The starting design was a 120-residue nanobody modeled against an archaeal HTH cro/C1-type domain-containing protein.

Target sequence: MISKKESYDYVAAKFIPIVRSKAAMVLFSEYGLTQQSISKMLGVSQAEVSKYLSGKGTKDEGIKISDRDIEAFAQSIVIKDEYNAQKIVCGICPKGASKSCHIMIK

Starting design: EVQLAESGGGLVEPGGSLRLSCAASGRTDSILMNGWGRQAPGKQRELVATILAGGKTNYVDSVKGRFTISRDNAKNTVYLQMNSLKPEDTAVYYCNAVYLDDNLDPLTSWGQGTQVTVSS

Backbone model:
């Protein structure tokens, strides 16, 4: 009962924000995108993007996401390949939460 | 409004080399990323090599070490050097650009494609 809800809440509250934060950094520093463009691409507010880029965003709470995976995710977002973006997120998502990861993709 | 024109495709023997060129025109100052995709018969188009405005390159594993993407900013031209070609590399190759429009929204342009055939 609680474990399935806890897994979903974990993905929404912890995992997805970390992926978004790391992707925002790549989109800003490597692609040179504005915060407005990043906000549109990631489906988050500009305030959230500003928070991610200032280092005041989501903390790394032991979640290990490779640079290669984040780079691939960011690229998929930029080219609007929603299927591949979802596939990457689901592939790096902790066990038992893969269905919850679809809420990140717009 | 970025227009792309590919050239350099052709027929080549396994182990051979080709160099593809992609001339860009229009809003080239707004380009965030250039790339090369390929589409084999019956398969989806896949990006195989990309180069960011800052120069960082990425490759899919199947071409890494054999293909090199580069860009000549003075000529607004992107190249794909393809070495050690295999029959599996046979595809239509499309050059790609992702750029920002006037509203700062990213847009993607693809060229018309150039055929690369690797066969004995």
């Amino acid at each position: 009962m609680i474990s399935k809800k806890e897994s979903y809440d974990y993905v929404a509250a912890k995992f997805i924000p970390i992926v978004r934060s790391k992707a925002a950094m790549v989109l800003f520093s490597e692609y040179g995108l504005t915060q407005q463009s990043i906000s549109k691409m990631l489906g988050v507010s500009q305030a959230e993007v500003s928070k991610y880029l200032s280092g005041k965003g989501t903390k790394d709470e032991g979640i290990k996401i490779s640079d290669r995976d984040i780079e691939a995710f960011a690229q998929s977002i930029v080219i609007k390949d929603e299927y591949n973006a979802q596939k990457i997120v689901c592939g790096i998502c902790p066990k038992g939460a893969s269905k919850s990861c679809h809420i990140m993709i717009k | 409004e970025v227009q792309l024109a590919e050239s350099g495709g052709g027929l080549v023997e396994p182990g051979g080399s080709l160099r593809l060129s992609c001339a860009a025109s229009g809003r080239t100052d707004s380009i965030l990323m250039n790339g090369w995709g390929r589409q084999a018969p019956g398969k989806q188009r896949e990006l195989v090599a990309t180069i960011l405005a800052g120069g960082k390159t990425n490759y899919v594993d199947s071409v890494k070490g054999r293909f090199t993407i580069s860009r000549d900013n003075a000529k607004n031209t992107v190249y794909l050097q393809m070495n050690s070609l295999k029959p599996e590399d046979t595809a239509v190759y499309y050059c790609n650009a992702v750029y920002l429009d006037d509203n700062l929204d990213p847009l993607t342009s693809w060229g018309q494609g150039t055929q690369v055939t690797v066969s004995s």

Residues are numbered sequentially along each chain, not by an antibody scheme. The binder sat on a mostly helical surface. In CDR1, L32 rested against target L33, and M33 against target Y31 and Q75. In CDR2, T50 hydrogen-bonded to target Q75, L52 covered target E30 and Y31, and K56 formed salt bridges with target E30 and E71. Framework L47 met target I79. In CDR3, V98 touched target V78, L100 touched target L33, D105 paired with target K40, and P106 lay against target M41 and K80. All structures and binding effects here were computed, and none was tested experimentally.

The first variant, K56N with L104N, was predicted to be neutral for binding. N56 gave up both salt bridges, while N104 in CDR3 made a backbone hydrogen bond to target S37, which the leucine had only grazed. Either the bridges were dispensable or the new bond offset their loss. The starting sequence remained the working design.

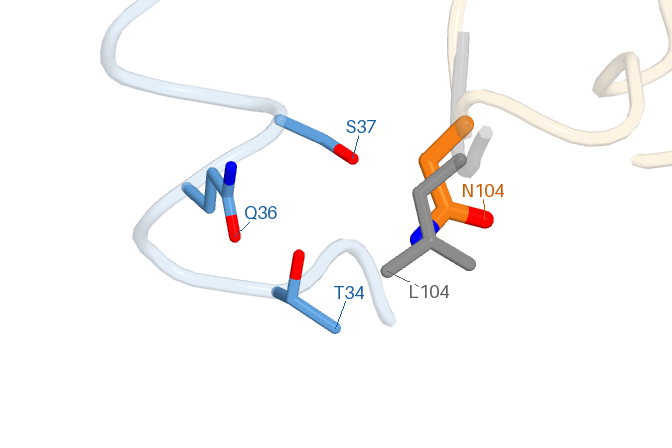
L104N beside target T34, Q36 and S37, with the old side chain in gray, the new one in orange and target residues in blue. Here and below, any dashes link polar atoms that lie close in one sampled model; the text goes by what most predictions agree on, which may be fewer bonds.

The P106K form was predicted to grip the target far less tightly. Proline had fitted against target M41 and K80, with a backbone hydrogen bond to the latter, but the variant could not be placed reliably. A positive charge beside target K80 was a plausible cause.

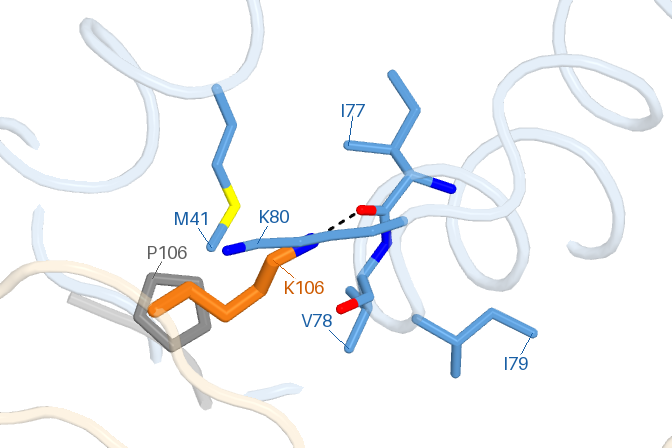
P106K with target M41, I77, V78, I79 and K80.

K56G and N103I, placed in the working design, shifted predicted binding unfavorably. K56 had bridged two target glutamates and N103 had brushed target K40; the variant's position was uncertain. Since the bridges had been lost before at no net cost, glycine's flexibility or the new hydrophobic side chain in CDR3 may have mattered more.

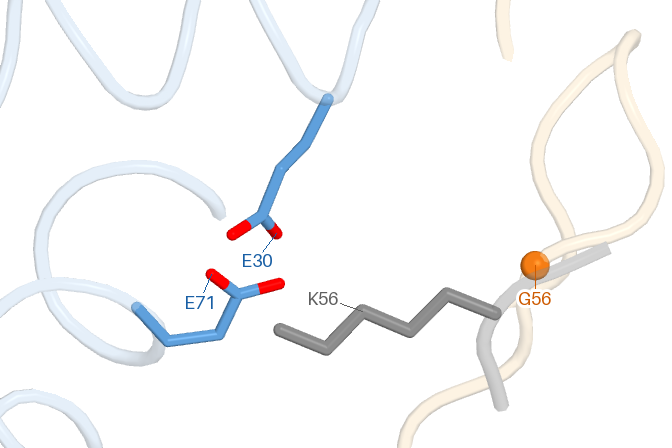
K56G with target E30 and E71.

The L32D and D105S changes badly hurt predicted binding, and no dependable arrangement emerged. One put a charge where leucine had met the hydrophobic target L33, and the other removed the acid paired with target K40. Either could have been responsible.

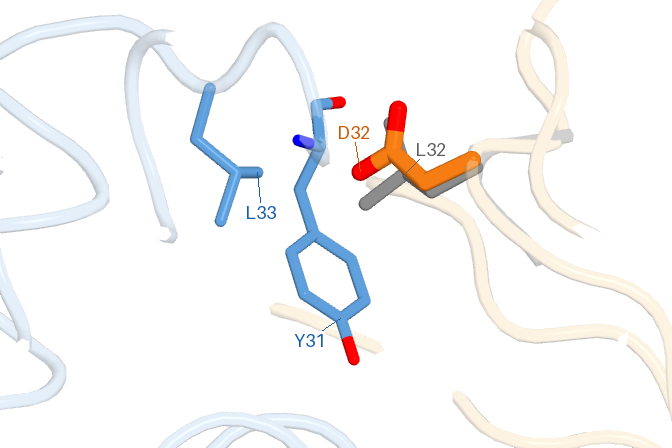
L32D near target Y31 and L33, with the variant laid onto the earlier design's pose.

As far as modeled binding went, M33Q was neutral and was not kept. Glutamine did not maintain methionine's contacts with target Y31 and Q75, and losses elsewhere included the bridge from D105 to target K40. However, L104 settled against target S37 and K40, and P106 reached target I79, which may have compensated.

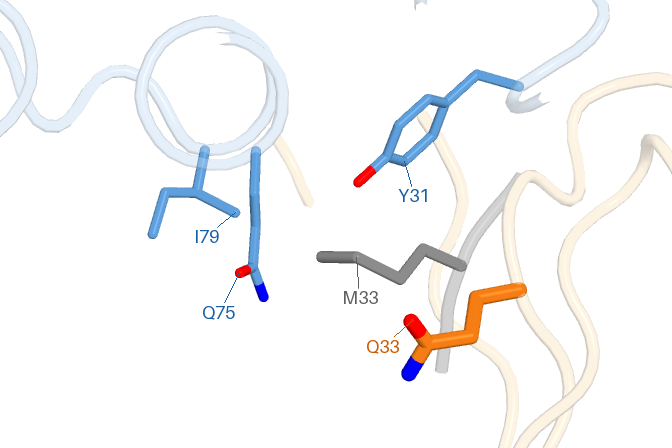
M33Q with target Y31, Q75 and I79.

With L52Y and L104F, the binder was expected to hold the target far more loosely. L52 had lain over target E30 and Y31, and L104 had skimmed target T34, Q36 and S37. The model could not settle on a placement, perhaps because one or both aromatic rings were too bulky.

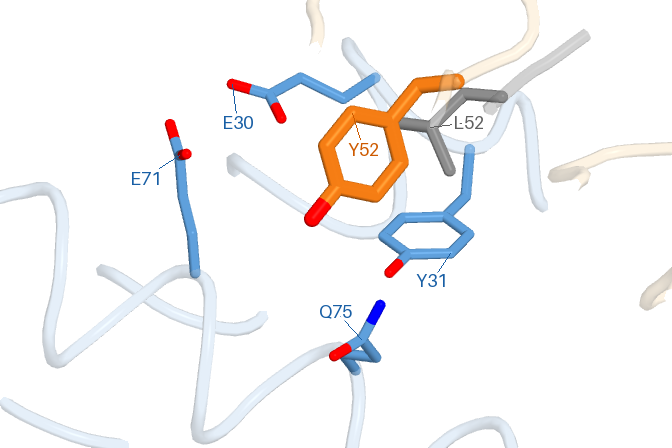
L52Y with target E30, Y31, E71 and Q75.

Putting L32M and M33W into the working design moved predicted binding sharply for the worse. These CDR1 neighbors had covered target L33, Y31 and Q75, and their replacements gave no trustworthy complex. Crowding by tryptophan seemed likely, although its effect was not separated from that of L32M.

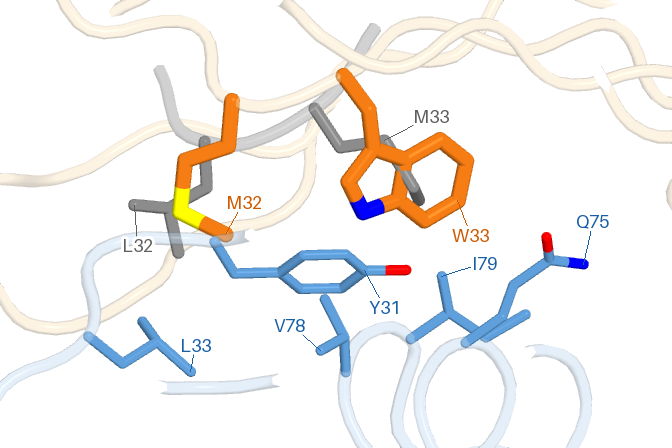
M33W and L32M with target Y31, L33, Q75, V78 and I79.

The M33I and N103S changes helped predicted binding, and both entered the working design. I33 kept the contact with target Y31 but not Q75, and S103 had no lasting partner where asparagine had grazed target K40. L100 moved from target L33 to M41, L104 gained target S37, and P106 gained target I79, while D105 lost target K40. A compact, branched isoleucine may have seated the loops better, but neither mutation was tested alone.

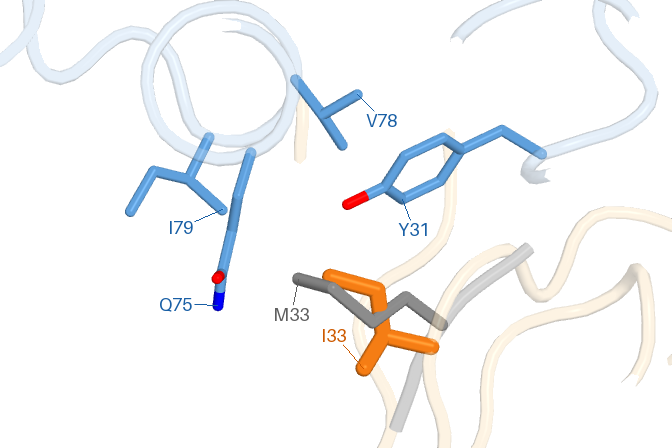
M33I with target Y31, Q75, V78 and I79.

For computed binding, L32F with A53V was strongly detrimental. L32 had touched target L33, and A53 in CDR2 had sat against target Y31. Both mutations kept the hydrophobic character but added volume, and the lack of a credible placement suggested that at least one site had little room.

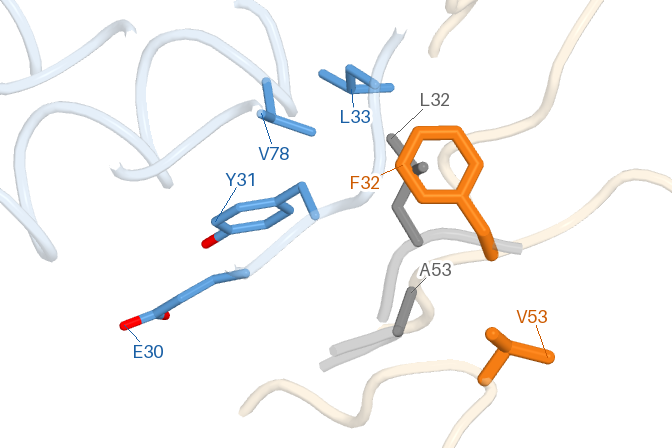
L32F and A53V with target E30, Y31, L33 and V78.

The L32P form was predicted to grip much less tightly, and its orientation on the target was unresolved. This single mutation showed that position 32 was sensitive in its own right. Proline probably lacked leucine's reach toward target L33, and its ring may also have distorted the CDR1 backbone.

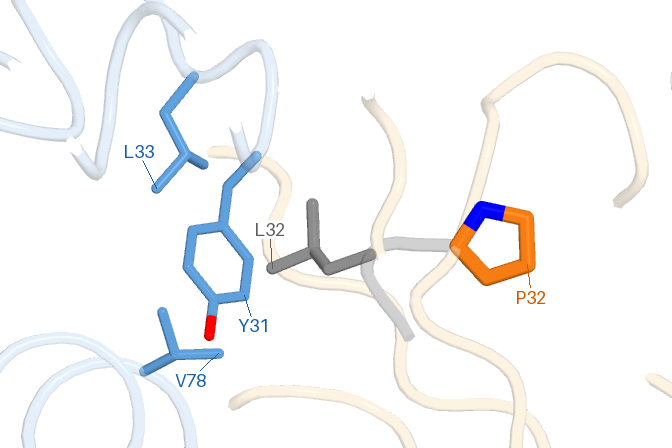
L32P near target Y31, L33 and V78, with the variant superimposed on the earlier design's pose.

I33S, placed in the working design, shifted modeled binding very unfavorably. Isoleucine had leaned on target Y31, whereas serine left no well-defined complex. Because glutamine had been tolerated here, polarity alone was an unlikely explanation, and serine was more probably too small to fill the space.

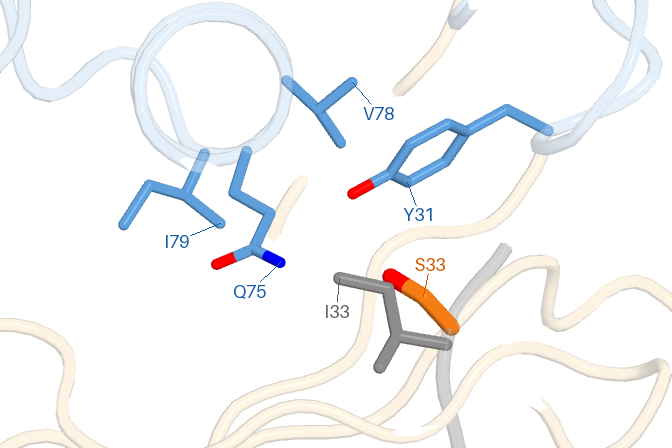
I33S with target Y31, Q75, V78 and I79.

The D105R change was neutral for predicted binding and was not carried forward. In the working design D105 paired with target K80, but arginine found no stable partner, and K56 also lost its bridge to target E30. Tolerance of a full charge reversal suggested that the CDR3 salt bridge contributed little.

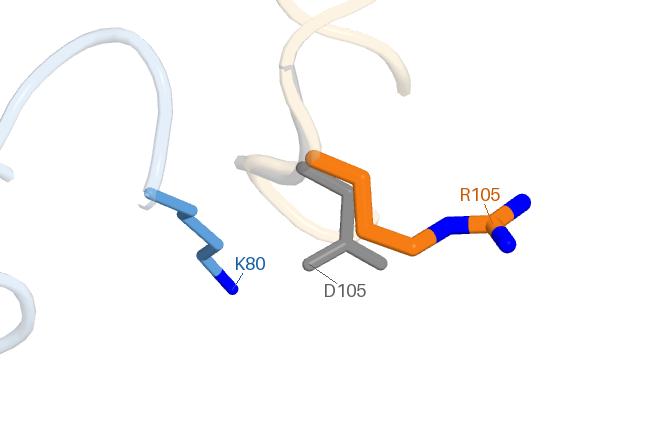
D105R with target K80.

As far as predicted binding went, L32Y with A53G was detrimental. Y32 kept target L33, added target Y31 and V78, and hydrogen-bonded to the V78 backbone, while G53 lost most of alanine's contact with target Y31. CDR3 gained contacts with target Q36 and K40 but gave up others with M41, S37 and I79. The losses apparently outweighed the tyrosine's wider reach.

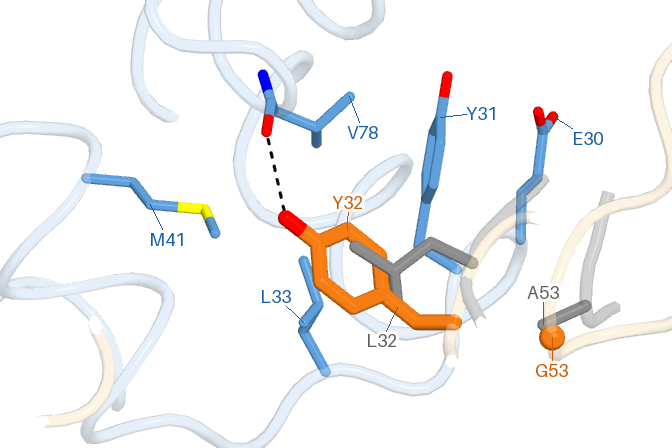
L32Y and A53G with target E30, Y31, L33, M41 and V78.

The form carrying L104I and P106E was computed to hold the target far less tightly. L104 had lain along target S37 and K40, and P106 against target I79 and K80; the new contacts could not be read reliably. An acid near target K80 might have looked complementary, but partial burial of its charge, or branching at position 104, could have cost more.

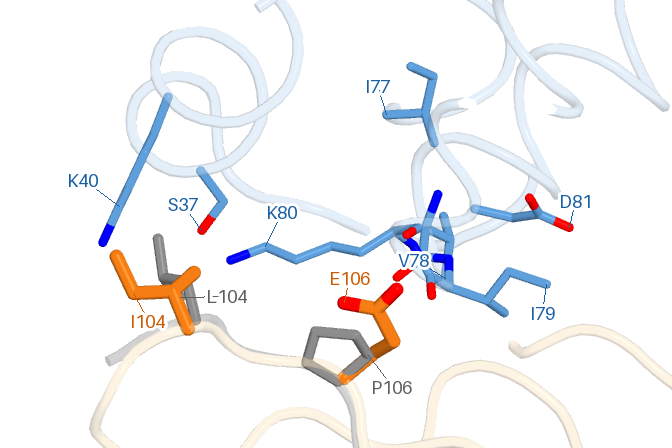
P106E and L104I near target S37, K40, I77, V78, I79, K80 and D81, with the variant laid onto the earlier design's pose.

L100F and P106L together left predicted binding about where it was, and neither was kept. F100 lost target M41 and only skimmed S37 and K40, while L106 met target K40, M41 and K80. The binder also adopted a different pose, so this said little about how either side chain suited the previous one.

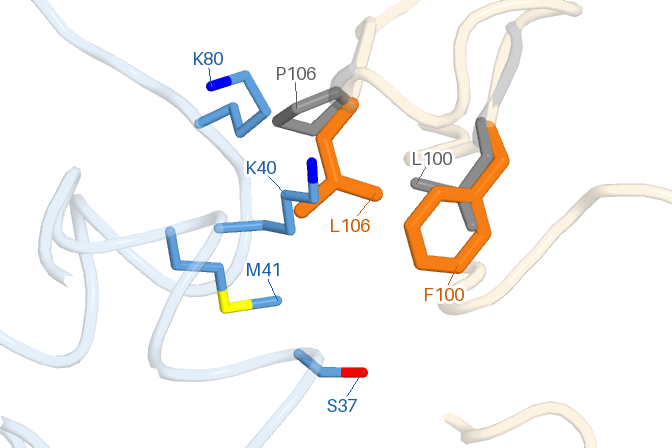
P106L and L100F near target S37, K40, M41 and K80, with the old binder laid onto the new pose.

The L52K and D105T changes hurt modeled binding. K52 preserved leucine's contacts with target E30 and Y31 and added a salt bridge to E30, while T105 lost the bridge to target K80. The contacts did not readily explain the decline, since D105R had lost that same bridge without penalty.

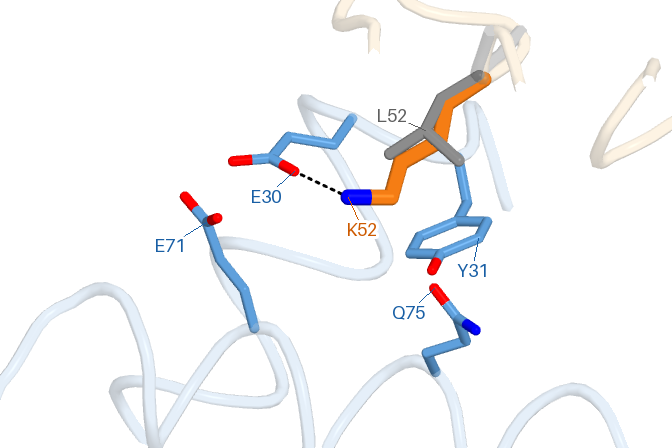
L52K with target E30, Y31, E71 and Q75.

For predicted binding, P106Q was beneficial, and it joined the working design. Where proline had touched target I79 and K80, glutamine lay against target M41 and K80 and hydrogen-bonded to the backbone of I77 and V78. Its neutral amide can donate hydrogen bonds to carbonyls at a helix end, which plausibly set it apart from the other residues tried here. L32 and I33 also gained target V78, although L100 lost target M41 and D105 lost its bridge to target K80.

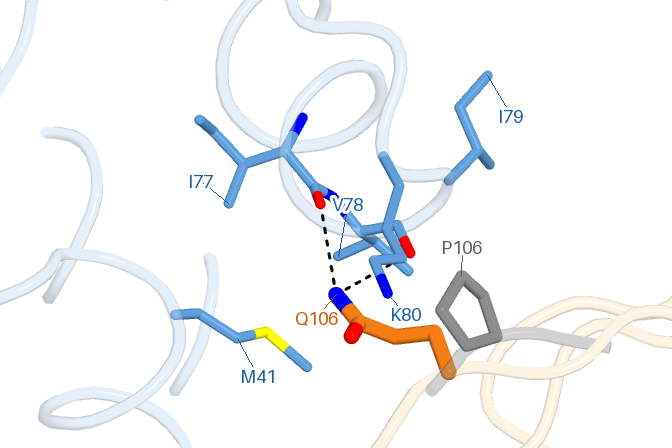
P106Q with target M41, I77, V78, I79 and K80.

The form with L52N and N58Q was predicted to grip the target more tightly, and both mutations were kept. N52 retained leucine's contact with target Y31 and added a hydrogen bond to target E30. N58 had lacked a consistent partner, but the longer Q58 reached target E71 and Q75, hydrogen-bonding to Q75 and the E71 backbone. I33 and T50 also engaged target Q75 again. This polar network probably accounted for the gain, though the share of each CDR2 mutation was unknown.

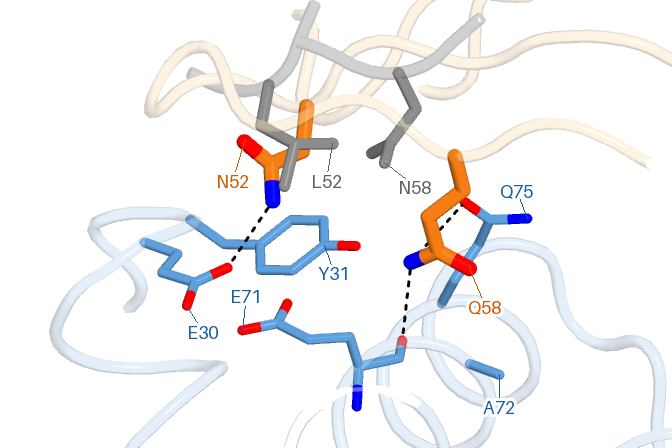
L52N and N58Q with target E30, Y31, E71, A72 and Q75.

That variant was the best overall. It carried M33I, L52N, N58Q, N103S and P106Q, had a confidently modeled interface, and was predicted to bind far better than the start.

Final design: EVQLAESGGGLVEPGGSLRLSCAASGRTDSILINGWGRQAPGKQRELVATINAGGKTQYVDSVKGRFTISRDNAKNTVYLQMNSLKPEDTAVYYCNAVYLDDSLDQLTSWGQGTQVTVSS

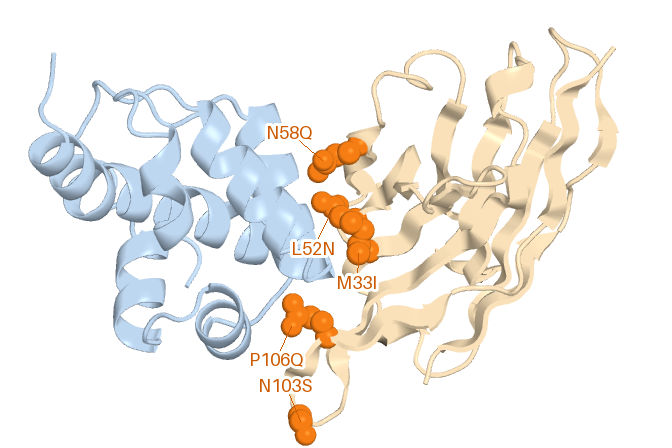
The whole final complex, with the target in pale blue, the binder in pale orange and side chains that differ from the start as orange spheres.

Taken together, the predictions favored medium-sized hydrophobic side chains against target Y31, L33 and V78: leucine at binder position 32 and isoleucine at 33, supported by a small A53 and by V98. Around this patch they favored neutral hydrogen-bonding groups. The clearest case was Q106 at the backbone of target I77 and V78, followed by the N52 and Q58 pair, which worked with T50 along target E30, E71 and Q75.

Salt bridges appeared less decisive. The final model had them from K56 to target E30 and E71, D61 to target R68 and D105 to target K40, but variants lacking those at 56 or 105 could hold level. The predictions argued most directly against proline at binder position 32, serine at 33 and lysine at 106. With less certainty, because the mutations came in pairs, they also disfavored aromatic rings at 32, 33 and 52, acids at 32 and 106, lysine at 52, and a change of size at 53.